# Tuning an antibody Fv against an HMA domain

The target is an HMA domain-containing protein from Actinomycetes, possibly just one domain of it.

Target sequence: MSTVTLTTVPLTCPSCIATIERGLARRPGVDAVKVRFASNAVRVEYDPGKVTRDDLVADLDALGYPVRK

Starting design: VH: DVQLQESGPGLVKPSQSLSLTCSVTGYFRHRIFDENWIRQFPGNKLEWMGYIDELGSTGYNPSLKNRVSITRDTSKNQFFLKLNSVTAEDTARYYCTREQAGMFYWGQGTLVTVSA VL: DIVMTQSQKFMSTSVGDRVSITCKASQNVVTYLAWYQQKPGQSPKLLIYSASTRFTGVPDRFTGSGSGTDFTLTINNMKSEDLADYFCQQLLYDPQTFGAGTKLELK

Folding the sequences together gives this model.
């Protein structure tokens, strides 16, 4: 299991948090997702044999919350 | 599952610093977590004091006016509270907690009395 | 800061009753809401997280409902061991904040 922290564009609403957490949690290999609203930090625990960092970046982009940096 | 235990002095004099240790044991299922300090005043009011996360990043309740710091010793599975310049209003039961996957695990709490 | 309001400080109830405890958030907290039980001399014990999910080992007579700003903890078939203080907590905004509590008492 690996972890990553992905900083998104500014999150402006509480429902954005739930959309990200639920959206990423649906992917096989993702064990936990936690967003820290104040810093736009998306913290993900995942199995690198099933999902990559780039997959998670693409998922965030598709959800409308692209990774900054 | 996860067990937490607070330790430290139960009596602190005004204007001094309060220092507490939380020892964390048991099964660590999640690698993303916040470890927190929460206190409960006489009359049962609960106040979140701050967190330290899995990366060592911290955040504090502004009500504590920068008097608080939280640190960790990962080699011992311990994290620490320091509260500076205490007054009688800081008398409370202090809890350490661990939050993972929306679940909160609580220590038993330790009573700290601030008295001359 | 998000204010969590539990409008009933005390509730009188009887064994076997259905009891509903409410909690209102001053802003939308989605489902980032936990419920705790606390008995004298004990730490708070988690009952419900994510507004409606029972923590492991919690009897199914405890249910949580609501989202956004209005939340309810319901105890079906109240038992004498359920006499305690009940607190809500929001976990979305820093600082995290708690309701003032609702104490269940026997009639």
């Amino acid at each position: 299991m690996s972890t990553v922290t992905l900083t998104t564009v500014p999150l402006t609403c509480p429902s954005c948090i739930a959309t990200i957490e639920r959206g990423l949690a649906r992917r096989p290999g993702v064990d936990a997702v936690k967003v820290r609203f104040a810093s736009n930090a998306v913290r993900v625990e995942y199995d690198p044999g099933k999902v990559t960092r780039d997959d998670l970046v693409a998922d965030l982009d598709a959800l409308g919350y692209p990774v900054r940096k | 599952d996860v067990q937490l235990q607070e330790s430290g002095p139960g009596l602190v004099k005004p204007s001094q610093s309060l220092s507490l240790t939380c020892s964390v044991t048991g099964y660590f299922r999640h690698r993303i977590f916040d470890e927190n300090w929460i206190r409960q005043f006489p009359g049962n009011k609960l106040e979140w004091m701050g967190y330290i996360d899995e990366l060592g990043s911290t955040g504090y309740n502004p009500s504590l006016k920068n008097r608080v710091s939280i640190t960790r010793d990962t080699s011992k599975n311990q994290f620490f509270l320091k509260l500076n310049s205490v007054t009688a209003e800081d008398t409370a039961r202090y809890y350490c907690t661990r939050e993972q996957a929306g679940m909160f695990y609580w220590g038993q709490g330790t009573l700290v009395t601030v008295s001359a | 800061d998000i204010v969590m309001t539990q409008s009933q400080k005390f509730m009188s109830t009887s064994v076997g009753d259905r009891v509903s405890i409410t909690c209102k958030a001053s802003q939308n907290v989605v489902t980032y809401l936990a419920w705790y039980q606390q008995k004298p001399g004990q730490s708070p014990k988690l009952l419900i997280y994510s507004a409606s999910t029972r923590f492991t080992g919690v009897p199914d007579r405890f249910t949580g409902s609501g989202s956004g700003t209005d939340f309810t903890l319901t105890i079906n078939n109240m038992k004498s061991e359920d006499l305690a203080d009940y607190f809500c907590q929001q976990l979305l905004y820093d600082p995290q904040t708690f309701g003032a509590g609702t104490k269940l008492e026997l009639k």

Residues are numbered sequentially along each chain, not by an antibody scheme. All structures and outcomes here are computed predictions, unverified by experiment.

The starting Fv sets VH against the target's strands. VH Arg31, Ile32 and Phe33 lie along target Arg43 to Glu45, while VH acidic residues pair with target Lys34, Arg36 and Arg43. VL covers the target helix around Pro14 to Glu21 and reaches loop residue Phe37. Each mutant is made from the working design, the best so far, and compared with it.

## VH D34S + VH Y51K

In CDR-H1, Asp34 forms salt bridges with target Arg36 and Arg43. In CDR-H2, Tyr51 rests against Arg36 and hydrogen-bonds to it. D34S + Y51K is predicted to weaken binding greatly. The mutant cannot be placed reliably on the target. Removing an acid and adding a base beside arginines is probably unfavorable, though the two effects cannot be separated.

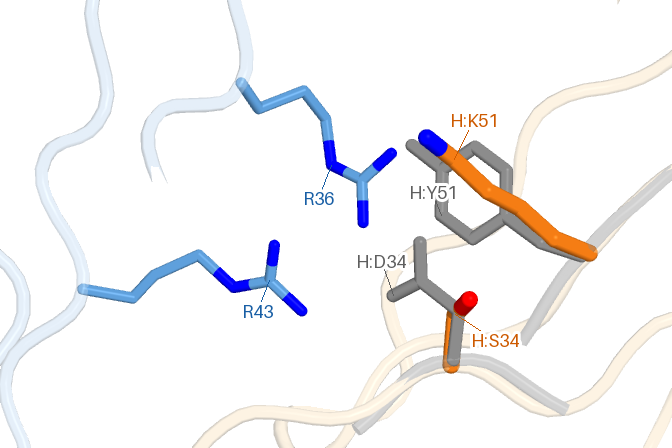
VH D34S + Y51K laid onto the earlier design's pose near target Arg36 and Arg43, with old side chains gray, new ones orange and target residues blue. These views use one predicted model apiece and draw its polar contacts as dashes; some don't hold up in repeat predictions, and the text doesn't count them.

## VH E99Q + VL Y32F

Glu99 in CDR-H3 pairs with target Lys34. Tyr32 in CDR-L1 lies against target Ile17, Ala18 and Glu21, hydrogen-bonding to the last. Relative to the working design, E99Q + Y32F seems to strongly disfavor complex formation. No dependable binding geometry emerges. Both changes preserve shape, which suggests that the charge, the hydroxyl or both matter.

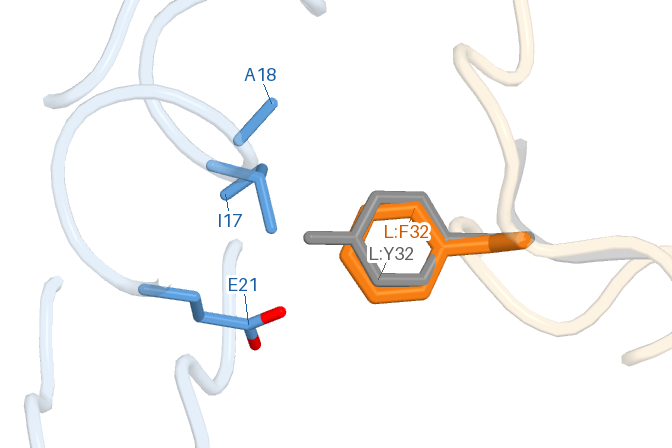
VL Y32F beside target Ile17, Ala18 and Glu21.

## VL L92Y

Leu92 in CDR-L3 touches target Pro14 and Ile17. The L92Y mutant likely binds on par with the working design. Tyrosine keeps those contacts and hydrogen-bonds to the backbone of target Pro14 and Ala18, but VL Tyr93 leaves target Phe37 and VH Phe33 loses its backbone bond to target Arg43. Gains and losses may cancel, and leucine stays.

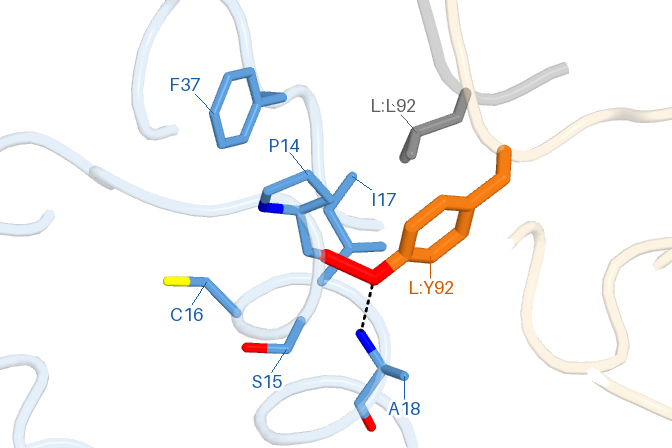
VL L92Y with target Pro14 to Ala18 and Phe37.

## VH Y51F + VL Y32G

VH Tyr51 hydrogen-bonds to target Arg36, and VL Tyr32 covers the helix at target Ile17, Ala18 and Glu21. Introducing Y51F + Y32G is expected to lower binding sharply. The model finds no convincing arrangement for the complex. One site loses a hydroxyl and the other its whole side chain, and either could be responsible.

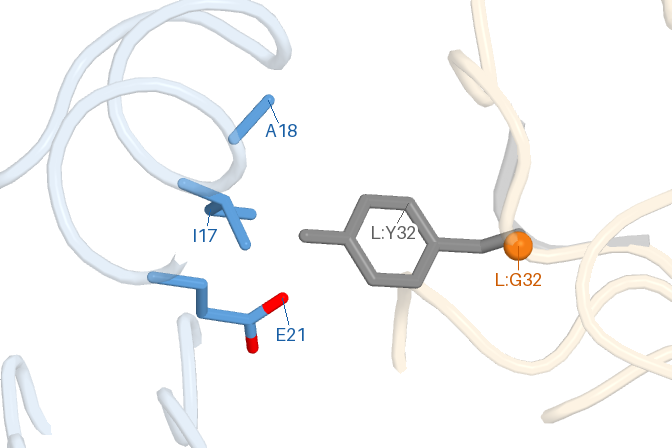
VL Y32G opposite target Ile17, Ala18 and Glu21.

## VL V30I + VL Y32N

Val30 in CDR-L1 touches target Pro14, along the same helix that VL Tyr32 covers. As a result of V30I + Y32N, predicted affinity decreases steeply, and the mutant's position is uncertain. Asparagine is probably too short to replace the ring and its hydrogen bond to target Glu21, although isoleucine may share the blame.

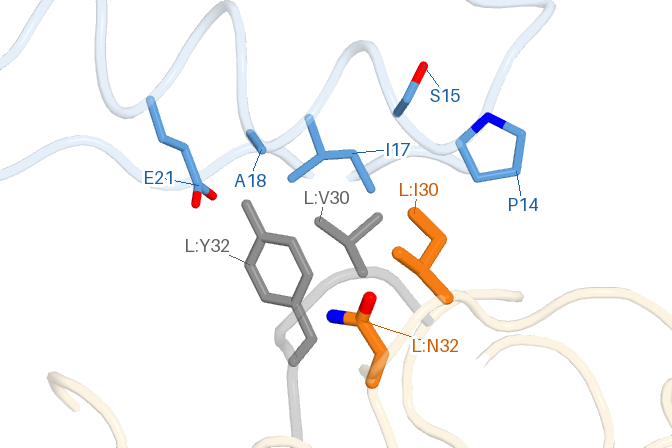
VL V30I + Y32N near target Pro14, Ser15, Ile17, Ala18 and Glu21.

## VH L55N

Leu55 in CDR-H2 only grazes Thr5 on a target strand. L55N improves predicted binding. Asparagine hydrogen-bonds to Thr5, and elsewhere VL Asp94 gains a salt bridge with target Arg36. An amide plausibly suits the threonine hydroxyl better than a hydrocarbon does. This mutant becomes the working design.

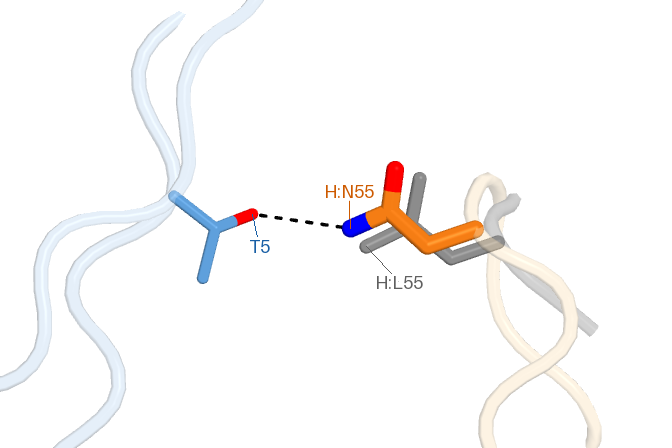
VH L55N beside target Thr5.

## VH A101L + VL D94Q

Ala101 in CDR-H3 has no consistent target contact, while Asp94 in CDR-L3 now pairs with target Arg36. Relative to the working design, A101L + D94Q seems to favor complex formation. Leu101 reaches target Ala32, whereas Gln94 gives up the salt bridge and just brushes target Ala38.

Elsewhere, VH His30 hydrogen-bonds to target Glu45, VH Asp53 pairs with Arg36, and VL Tyr32 bonds to the target backbone at Ala18. The added nonpolar contact may help, but neither change is tested alone. Both are carried forward.

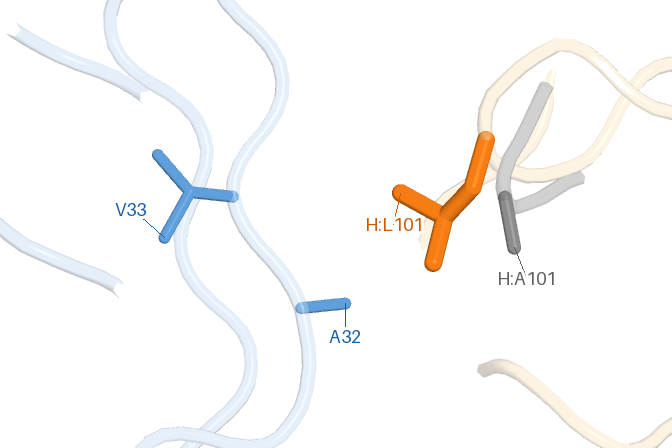
VH A101L near target Ala32 and Val33.

## VH I32V + VH Y51L

Ile32 in CDR-H1 lies across target Lys34, Arg43, Val44 and Glu45, and VH Tyr51 holds target Arg36. The I32V + Y51L mutant likely binds far more loosely. Valine retains only Lys34 and Glu45, leucine makes no lasting contact, and VH Phe33 loses its backbone bond to Arg43. Shortening both side chains apparently loosens the fit against the strands, even though VH Asp53 gains a salt bridge with Arg43.

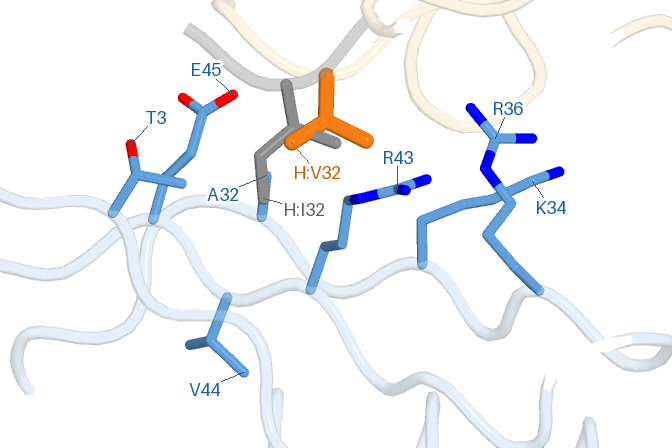
VH I32V among target Lys34, Arg36, Arg43, Val44 and Glu45.

## VH D34N + VL N28L

VH Asp34 bridges target Arg36 and Arg43, and Asn28 in CDR-L1 touches target Pro14. Introducing D34N + N28L is predicted to lower binding greatly, leaving no trustworthy model of the complex. Asparagine has aspartate's shape without its charge, so lost ion pairing is a reasonable explanation, consistent with the D34S mutant. The part played by N28L is unknown.

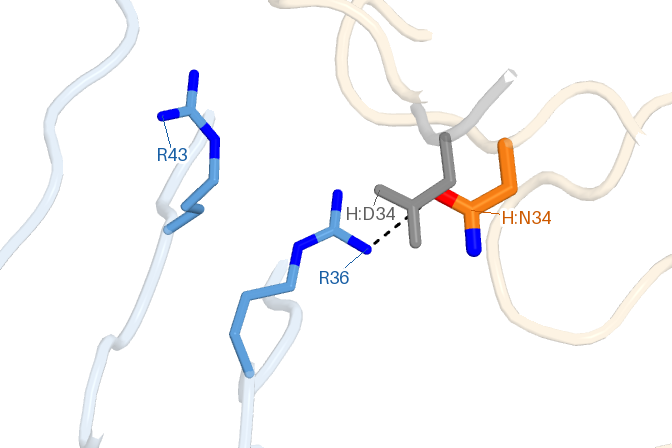
VH D34N beside target Arg36 and Arg43.

## VH F33Y

Phe33 in CDR-H1 hydrogen-bonds through its backbone to target Arg43. With F33Y, predicted affinity holds. Tyrosine makes the same bond and its hydroxyl finds no target partner, which probably explains the tolerance. The bond from VL Tyr32 to target Ala18 disappears at no evident cost. Phenylalanine is retained.

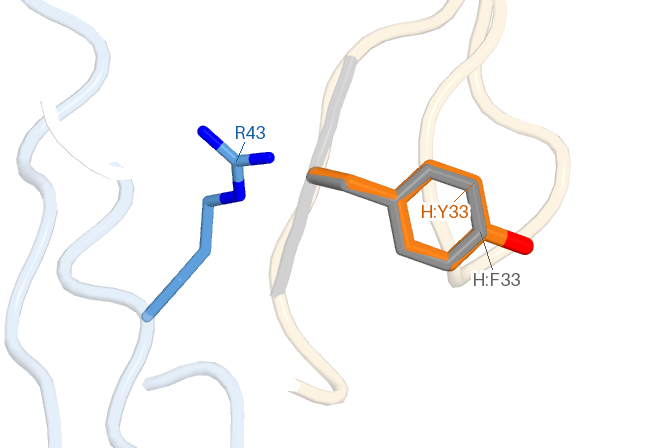
VH F33Y next to target Arg43.

## VH H30Y + VL Q94E

His30 in CDR-H1 hydrogen-bonds to target Glu45, and VL Gln94 sits at the edge of target Ala38. H30Y + Q94E improves modelled binding. Tyr30 trades the hydrogen bond for packing against target Ala32. Glu94 forms a salt bridge with target Arg36, while VH Asp53 loses its own. Restoring an acid near that arginine makes chemical sense, but the gain belongs to the pair, and both changes enter the working design.

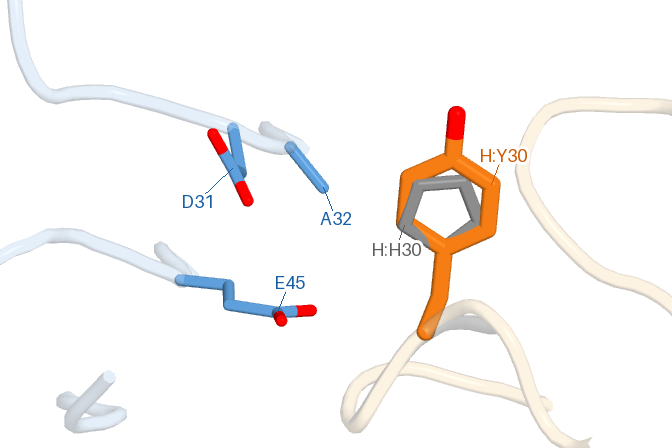
VH H30Y near target Asp31, Ala32 and Glu45.

## VL V30H

VL Val30 rests against target Pro14. Relative to the working design, V30H seems to leave complex formation unaffected. Histidine extends the contact to target Ser15 and Ala18. This part of the helix apparently accommodates a larger side chain without rewarding it, so valine remains.

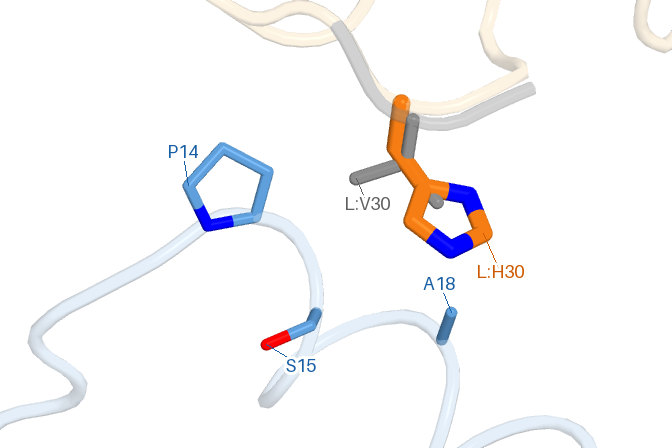
VL V30H against target Pro14, Ser15 and Ala18.

## VH L101D

VH Leu101 contacts target Ala32. The L101D mutant likely binds much more loosely than the working design. Aspartate makes no sustained contact, even with target Lys34 in the vicinity. It probably forfeits nonpolar packing and may be repelled by target Asp31. This single change supports a useful role for leucine.

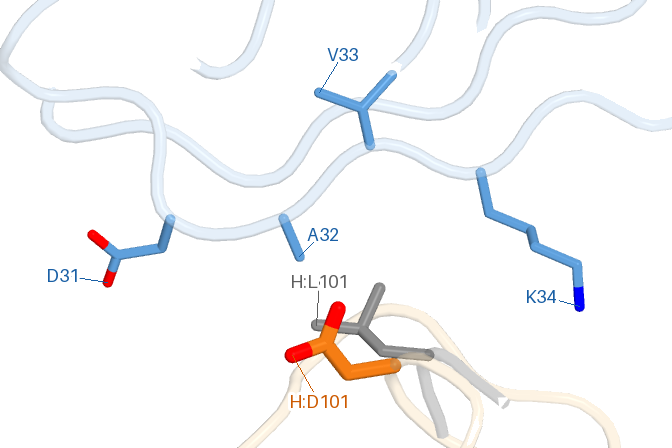
VH L101D near target Asp31, Ala32, Val33 and Lys34.

## VH E99I

VH Glu99 forms a salt bridge with target Lys34. Introducing E99I is expected to lower binding drastically, and the Fv no longer has a well-defined placement. A branched hydrocarbon cannot balance the lysine's charge. Together with the earlier E99Q mutant, this isolated change suggests that the position needs an acid.

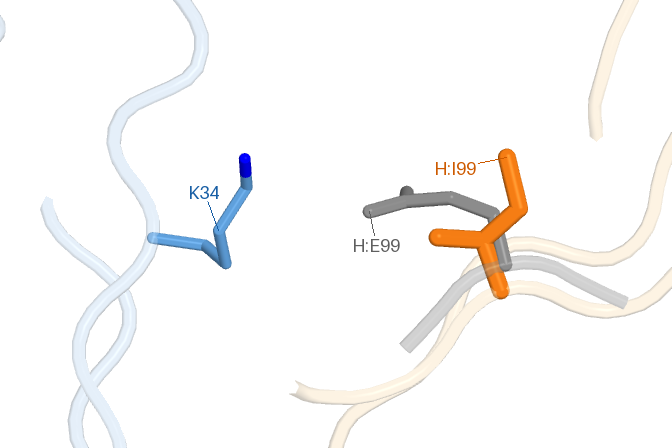
VH E99I laid onto the earlier design's pose beside target Lys34.

## VH Y30W + VH Y51D

VH Tyr30 touches target Ala32, while VH Tyr51 both contacts and hydrogen-bonds to target Arg36. As a result of Y30W + Y51D, predicted affinity decreases sharply. Tryptophan covers target Asp31 and Ala32. Asp51 and VH Asp53 pair with Arg36, and VH Asp34 gains target Lys34.

These added contacts do not explain the decline. Losing the tyrosine ring or crowding acids together may be costly, but tryptophan could also contribute.

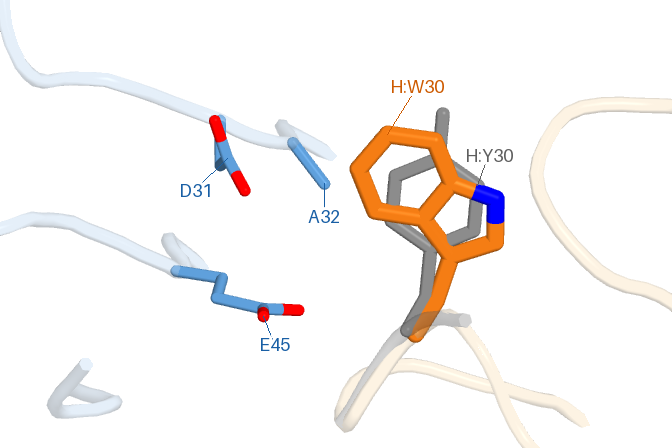
VH Y30W near target Asp31, Ala32 and Glu45.

## VH Y30R

VH Tyr30 lies against target Ala32. Y30R has no appreciable effect on predicted binding. Arginine instead forms a salt bridge with target Glu45, apparently an even exchange. The working design keeps tyrosine.

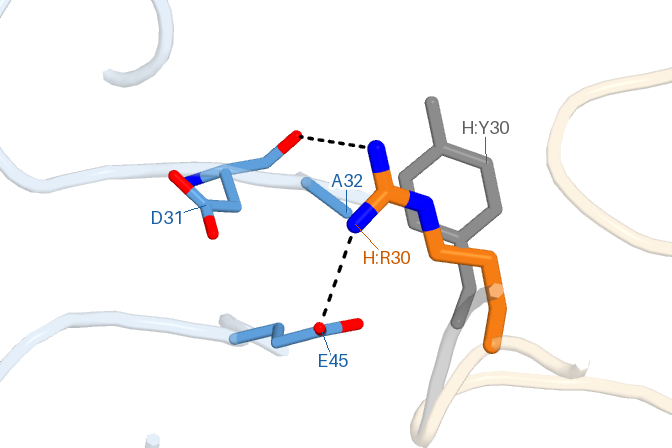
VH Y30R with target Asp31, Ala32 and Glu45.

## The resulting design

The best design overall carries VH H30Y + L55N + A101L and VL D94E, the last reached by way of glutamine. It is predicted to bind far better than the starting Fv, with a confidently modelled interface.

Final sequence: VH: DVQLQESGPGLVKPSQSLSLTCSVTGYFRYRIFDENWIRQFPGNKLEWMGYIDENGSTGYNPSLKNRVSITRDTSKNQFFLKLNSVTAEDTARYYCTREQLGMFYWGQGTLVTVSA VL: DIVMTQSQKFMSTSVGDRVSITCKASQNVVTYLAWYQQKPGQSPKLLIYSASTRFTGVPDRFTGSGSGTDFTLTINNMKSEDLADYFCQQLLYEPQTFGAGTKLELK

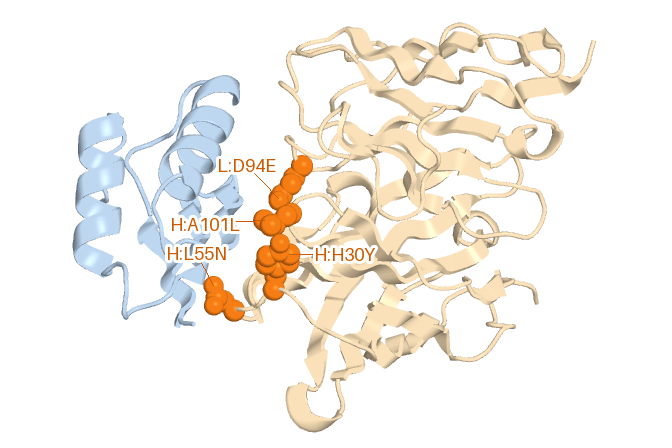
The whole final complex, with the target pale blue, the binder pale orange and side chains that differ from the start as orange spheres.

## What this target wants from a binder

The predictions favor acids facing the target's basic strand residues: VH Glu99 for Lys34, and VH Asp34 for Arg36 and Arg43. The evidence is most direct for Glu99. VL Glu94 adds a salt bridge to Arg36, and VH Glu54, never varied, adds one to Arg43.

They also favor tyrosine at VH 51, against target Arg36, and at VL 32, against the helix and target Glu21. Every mutant lacking either fares far worse, although each carries a second change. The same caveat applies to keeping VH Ile32 across the strands.

Around this core, the modelled preferences are for a hydrogen-bonding asparagine at VH 55 opposite target Thr5 and a nonpolar leucine at VH 101 opposite target Ala32. VH 30 accepts tyrosine or arginine, and VH 33, VL 30 and VL 92 tolerate the alternatives tried without benefit.

The predictions argue against neutralizing the core acids, replacing the two interface tyrosines, or putting an acid at VH 101. Extra contacts alone do not ensure tighter predicted binding.